Target, an N-acetyltransferase domain-containing protein from an unclassified Streptomyces: MSTHIPGLSGPGDECLLLVHVRQVVGQVHYRICTDCAQGVITALTLDERFLGSGLGTRALSHLRSRHPGLAWRSTLSMRTTRDLLRRMRIPTVMADTLCAHGPAAA

Starting binder: QRARRPGSIRVRLAHVATFALEGPITLFLKRAVSSADAARVRRSPERVLRAAMPVVRRMERRLRRLLRREGPEAELEEDVEVEVEVQ

This is the structural model for those sequences.
């Protein structure tokens, strides 16, 4: 088998996992479209004790640095994440305005 | 087909950063090895953490040493990937 599965970094499977003192305290779920150079955050959770602590900012900054050159968007509108996304200059968009490109199509 | 344990899945983790914020914080970029397993991995982040605990402990020890050398703002950034089995 000379062809690897394109989904090793596959769409919908990617997540930034935040671990504090051996506990999961947050997750950022996202998708990448390389054709449009876009990243879309589809879920974001952060333990309440870390709201306003700078953890969210640092986590998203690291995510951006790992995927340079992308325009980041979000489908989230929840109050608890809105200020963070605004500070990071990540606009909220409707899911139906996202590009039609699938994850790396076979 | 793979002759692995039934019901287990493999997850690829990339270490992104480890730093101090009221204790050690470790960031991982988590990817399922196959898309068929993605939903199970997504629903159980604690199982992924349990399987990744040796990596977490290693990063915590390295951070502690780095903080003593470079001060409280030090951050461990390492592009290390590991594959773990999640039960």
């Amino acid at each position: 088998m000379s062809t690897h599965i394109p989904g090793l970094s596959g769409p919908g499977d990617e997540c930034l996992l935040l671990v504090h003192v051996r506990q999961v305290v947050g997750q950022v779920h996202y998708r990448i479209c390389t054709d449009c150079a876009q990243g879309v955050i589809t879920a974001l959770t952060l333990d309440e004790r870390f709201l306003g602590s700078g953890l969210g900012t640092r986590a998203l900054s690291h995510l951006r640095s790992r995927h340079p050159g992308l325009a980041w968007r979000s489908t989230l509108s929840m109050r608890t994440t809105r200020d963070l996304l605004r500070r990071m200059r990540i606009p909220t968009v409707m899911a139906d305005t996202l590009c039609a490109h699938g994850p790396a199509a076979a | 087909q793979r002759a692995r344990r039934p019901g287990s899945i493999r997850v690829r983790l990339a270490h992104v950063a480890t730093f101090a914020l009221e204790g050690p914080i470790t960031l991982f970029l988590k990817r399922a090895v196959s898309s068929a397993d993605a939903a199970r991995v997504r629903r159980s982040p604690e199982r992924v953490l349990r399987a990744a605990m040796p990596v977490v402990r290693r990063m915590e020890r390295r951070l502690r040493r780095l903080l003593r050398r470079e001060g409280p703002e030090a951050e461990l950034e390492e592009d290390v990937e590991v594959e773990v089995e999640v039960q």

All structures and changes in binding described here are computed predictions that no measurement has confirmed.

## Variant 1

Changing the binder's Lys30 to Asn and Ala32 to Asp puts it behind the starting design in the prediction. Both sit in its second strand. Lys30 pairs its backbone with target Cys15, whereas Asn only grazes that stretch, and Asp32 brings negative charge near target Glu14. Either weaker pairing or repulsion could be responsible.

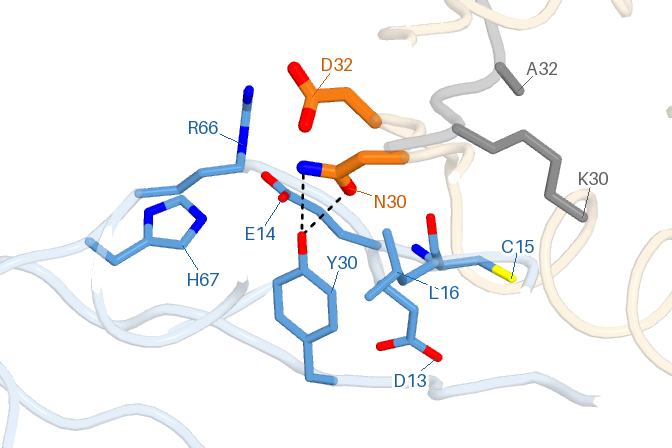
Lys30 to Asn and Ala32 to Asp near target Glu14, Cys15 and Leu16, with old side chains gray, new ones orange and target residues blue. In every panel, a dashed line is a polar contact in that particular model; a bond that most other predictions lack is treated as absent in the text.

## Variant 2

Leu21 to Ala comes out behind in the prediction. This loop leucine rests against target Leu55, while alanine keeps no lasting contact, probably leaving a hydrophobic patch less covered.

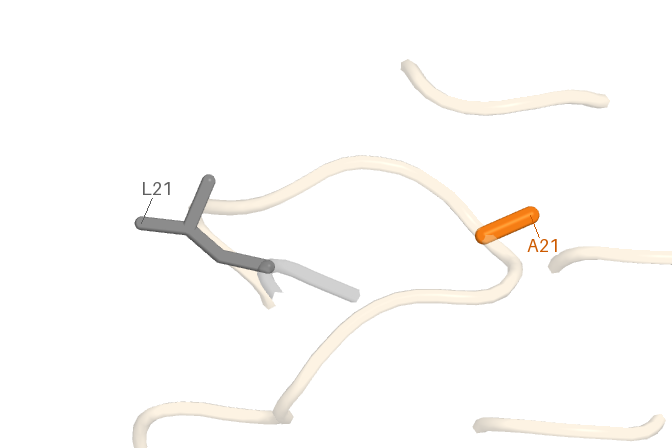
Leu21 to Ala, with the old binder laid onto the new pose.

## Variant 3

With Arg12 to Trp and Ala38 to Lys, the binder falls behind in the prediction. Trp12, in the first strand, reaches target Ile5, and Lys38, in the first helix, forms a salt bridge with target Asp13. These gains leave the result unexplained, though binder Arg64 also approaches the similarly charged target Arg22.

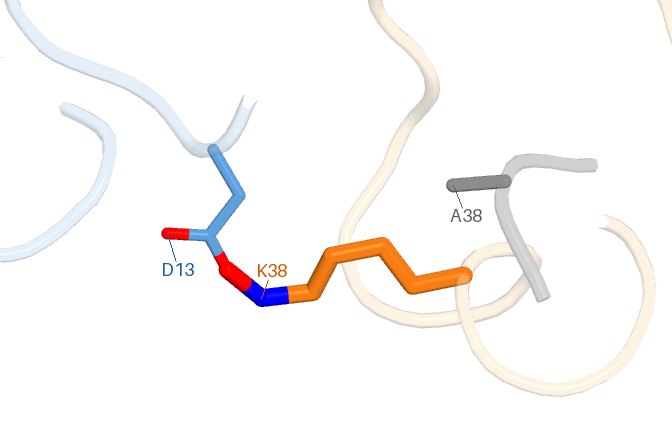
Ala38 to Lys beside target Asp13.

## Variant 4

The prediction places Phe19 to Ile behind the running best. The first-strand ring lies against Leu55 and Arg58 on a target helix, but isoleucine only brushes Arg58, and the binder's salt bridges to target Arg58 and Arg66 disappear. The shorter, branched side chain seems unable to cover the same surface.

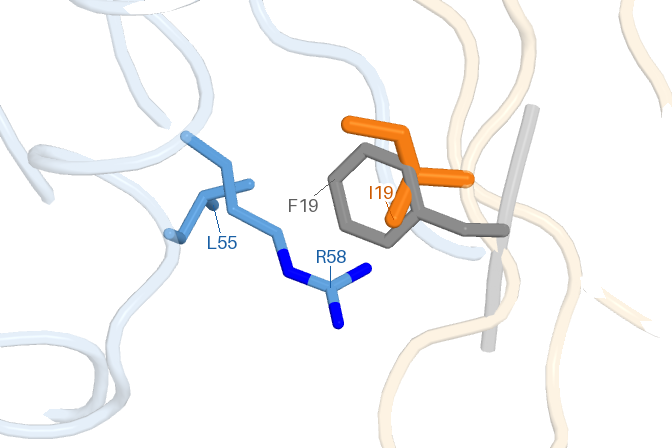
Phe19 to Ile beside target Leu55 and Arg58.

## Variant 5

Arg31 to Phe together with Val33 to Phe comes out ahead in the prediction and becomes the running best. Previously these second-strand positions hardly engage the target. Now Phe31 pairs its backbone with target Cys15 and contacts Leu17, while Phe33 pairs with target Asp13 and lies along Glu14 and Cys15.

The strand slips by one residue: binder Leu29 replaces Phe28 as the partner of target Leu17, and Phe28 meets target His62. Longer pairing and added nonpolar contact plausibly explain the gain, which cannot be assigned to either edit alone.

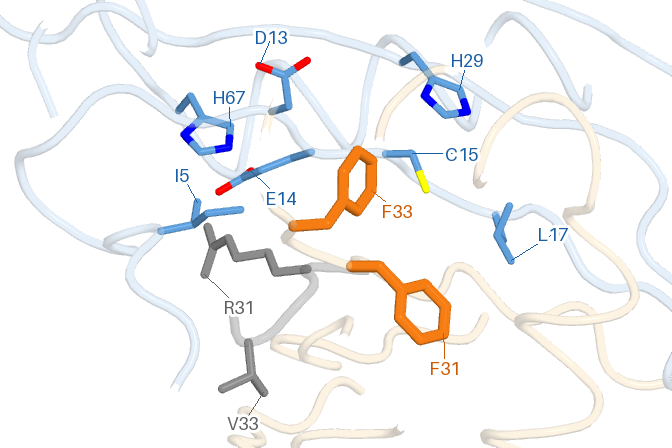
Arg31 to Phe and Val33 to Phe along target Asp13, Glu14, Cys15 and Leu17.

## Variant 6

Leu49 to Phe comes out level in the prediction and is not kept. From the second helix, both side chains touch target Val19 and Val24, and the ring trades target Gln23 for Arg22. Leucine appears large enough already.

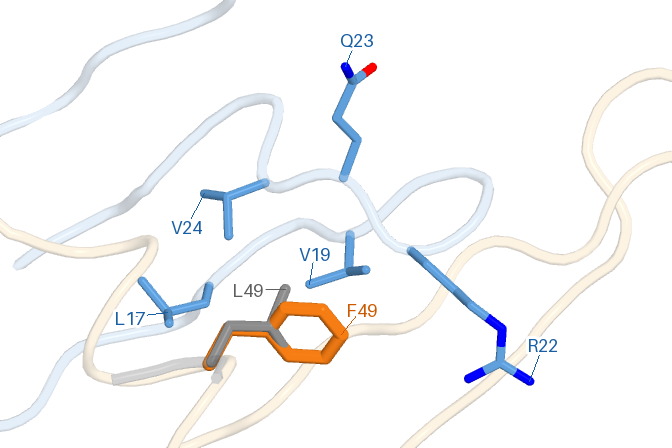
Leu49 to Phe among target Val19, Arg22, Gln23 and Val24.

## Variant 7

Trimming Leu29 to Ala leaves the prediction about even, so leucine stays. Contact with target Val19 is lost, but the backbone hydrogen bonding to target Leu17 survives, suggesting that pairing matters more here than bulk.

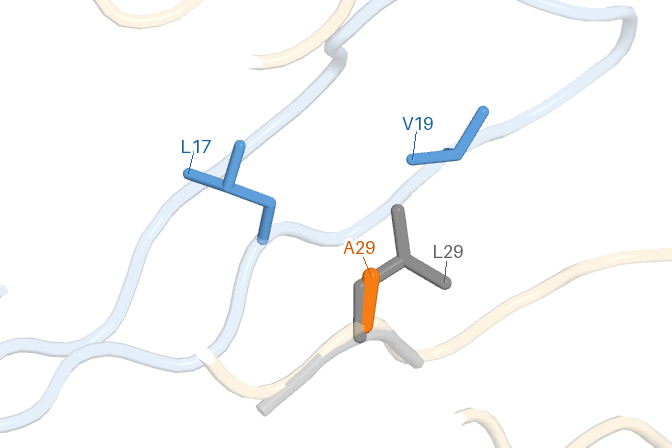
Leu29 to Ala beside target Leu17 and Val19.

## Variant 8

Gln1 to Asp with Ser35 to Phe comes out far behind in the prediction. The variant cannot be placed reliably on the target. In the running best, Gln1 has no lasting contact, while Ser35, in the first helix, hydrogen bonds to target Asp13. Replacing that hydroxyl with a bulky ring is the likelier cause, though it is not tested separately.

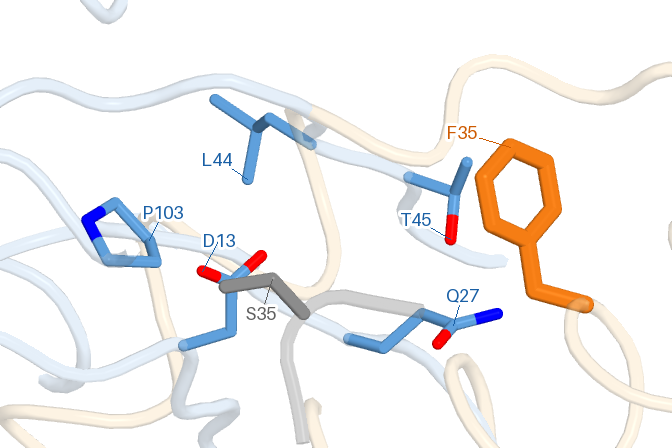
Ser35 to Phe near target Asp13 and Gln27, with the variant laid onto the earlier design's pose.

## Variant 9

Combining Leu29 to Glu and Ser34 to Thr drops the binder far behind in the prediction. It settles differently, and Glu29 loses the backbone pairing with target Leu17, only skimming Val19. Loop position 34 has no stable contact either way. Since alanine is tolerated at 29, charge beside these nonpolar residues is a more plausible problem than losing leucine, although Thr34 may contribute.

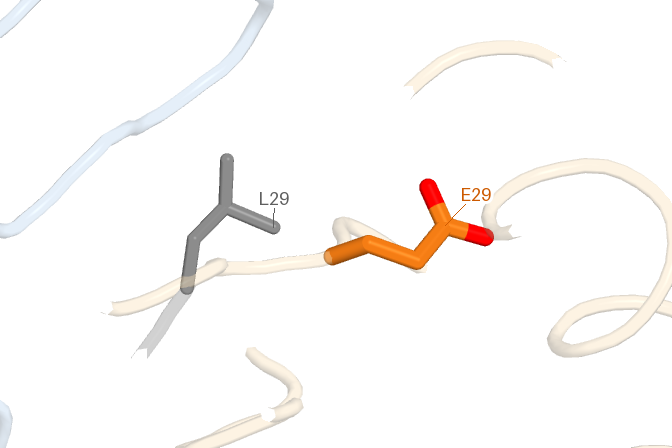
Leu29 to Glu, with the old binder laid onto the new pose.

## Variant 10

Far behind in the prediction is where Phe31 to Asp with Ala38 to Leu lands. Asp31 retains neither the pairing with target Cys15 nor the contact with Leu17, and the repositioned binder loses its loop contacts with target His20 and Val21. Leu38 keeps alanine's contact with target Asp13 and adds Glu14. A carboxylate probably suits the ring's nonpolar site poorly, but extra bulk at 38 could also hurt.

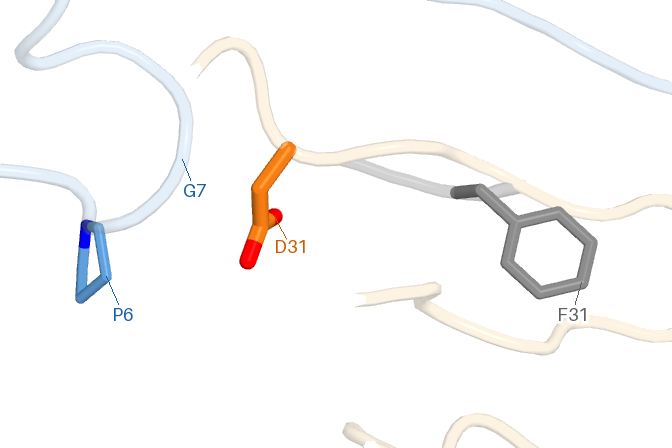
Phe31 to Asp with target Pro6 and Gly7, the old binder laid onto the new pose.

## Variant 11

Glu46 to Thr and Glu81 to Pro together finish level in the prediction, and neither is carried forward. Threonine loosens the second helix's contact with target Val24, apparently at little cost. Loop position 81 stays clear of the target.

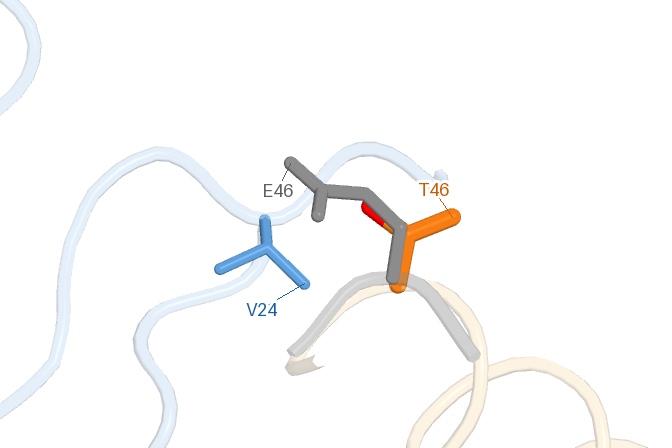
Glu46 to Thr beside target Val24.

## Variant 12

The variant with Phe19 to Leu and Leu29 to Trp comes out behind in the prediction. Leu19 still touches target Arg58, and Trp29 preserves both the pairing with target Leu17 and the contact with Val19, so the contacts offer no clear explanation. A preference for a ring at 19 would fit the isoleucine result, but tryptophan could also be too large at 29.

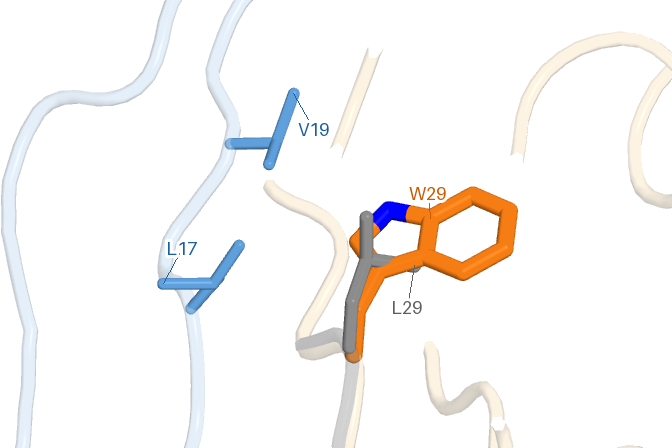
Leu29 to Trp beside target Leu17 and Val19.

## Variant 13

Arg12 to Lys with Glu60 to Met ends roughly even in the prediction, leaving the running best unchanged. Position 12 gives up a faint contact with target Gly7, and position 60, in the second helix, loses its salt bridge to target Arg22. That bridge seems dispensable.

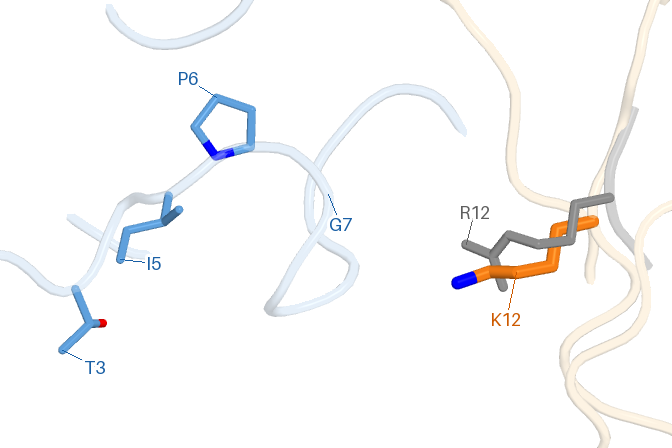
Arg12 to Lys near target Ile5, Pro6 and Gly7.

## Variant 14

Arg57 to Asp comes out neither ahead nor behind in the prediction and is set aside. In the second helix, it replaces a like-charge encounter with target Arg22 by a salt bridge. Water may screen these charges enough to make the improvement negligible.

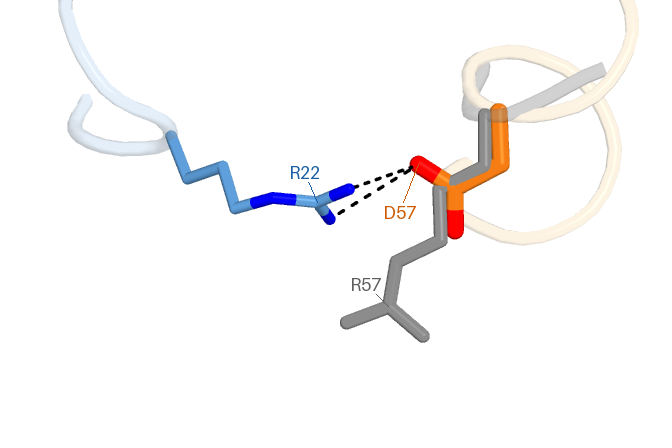
Arg57 to Asp beside target Arg22.

## Variant 15

His15 to Asn moves ahead in the prediction and joins Phe31 and Phe33 in the running best. The first-strand histidine lies against target His62 and Arg66 and hydrogen bonds to both. Asparagine keeps the bond to His62 and the contact with Arg66. Elsewhere, binder Leu21 reaches target Phe50, Leu27 meets target Val19, and Lys30 no longer sits close to the positive charge of target Arg66. The smaller polar side chain may let the surrounding interface settle better.

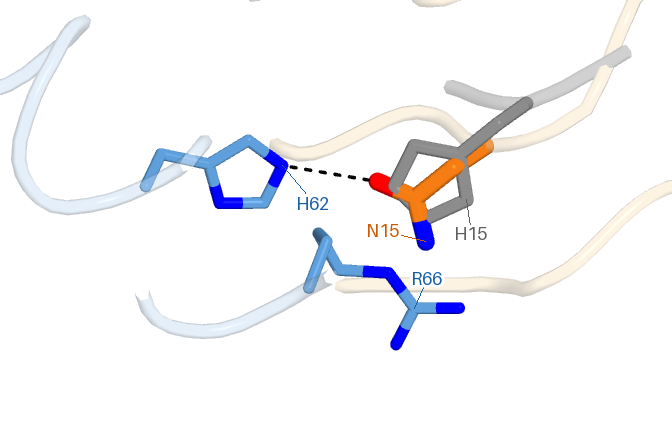
His15 to Asn beside target His62 and Arg66.

## Variant 16

The prediction has Glu46 to Arg level with the running best, so glutamate remains. Like threonine, arginine weakens the contact with target Val24. This position appears indifferent to charge.

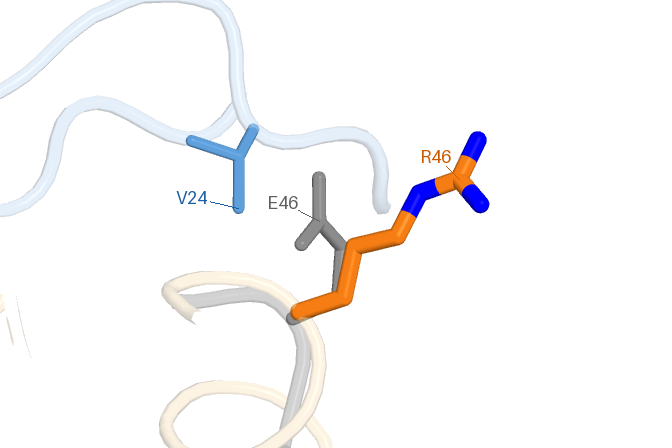
Glu46 to Arg beside target Val24.

## Variant 17

Phe31 to Arg with Ser34 to Phe comes out far behind in the prediction. No dependable binding arrangement emerges. The edits remove the ring lying against target Cys15 and Leu17 and add bulk where serine only skims target Leu8 and Ser9. Losing Phe31 is a plausible cause, as with aspartate, but the other substitution at 34 also belongs to a variant far behind.

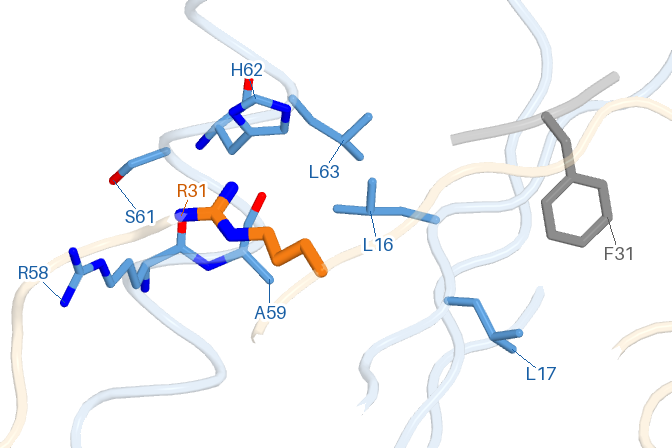
Phe31 to Arg with target Leu16, Leu17 and His62, the variant laid onto the earlier design's pose.

## The design and the target

The overall best carries His15 to Asn, Arg31 to Phe and Val33 to Phe. It comes out far ahead of the start in the prediction, with a confidently modelled interface.

Final binder: QRARRPGSIRVRLANVATFALEGPITLFLKFAFSSADAARVRRSPERVLRAAMPVVRRMERRLRRLLRREGPEAELEEDVEVEVEVQ

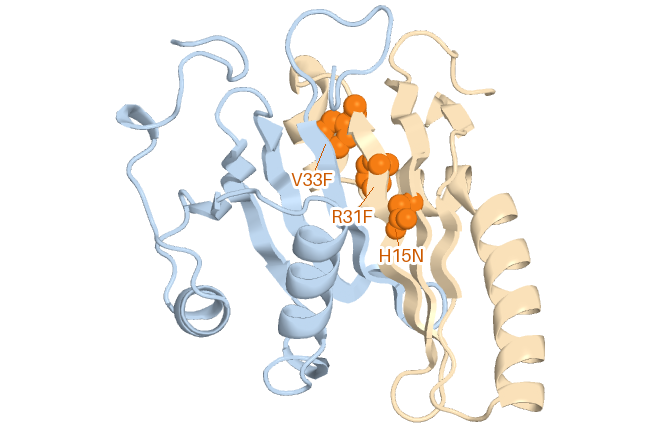
The final complex, with the target pale blue, the binder pale orange and side chains that differ from the start as orange spheres.

The predictions favor a binder strand running along the target's edge, with binder residues 25, 27, 29, 31 and 33 pairing with target Val21, Val19, Leu17, Cys15 and Asp13. Phenylalanines at 31 and 33 are favored as a pair, while leucine or alanine suffices at 29. On the strand's other face, Phe28 sits among target Leu16, Leu18 and the helix, although no variant tests it.

Around the target's helix, the predictions prefer Phe19 against Leu55 and Arg58, leucine over alanine at 21 near Phe50, and a compact, polar Asn15 beside His62 and Arg66. In the binder's second helix, leucine and phenylalanine serve equally at 49, and charge changes at 46, 57 and 60 make little predicted difference.

The predictions argue against charge at 29 or 31, acid at 32 near target Glu14, larger residues at 34 or 38, and replacing the Ser35 hydroxyl that bonds to target Asp13. Each of these cautions rests on paired edits, so the individual costs remain uncertain.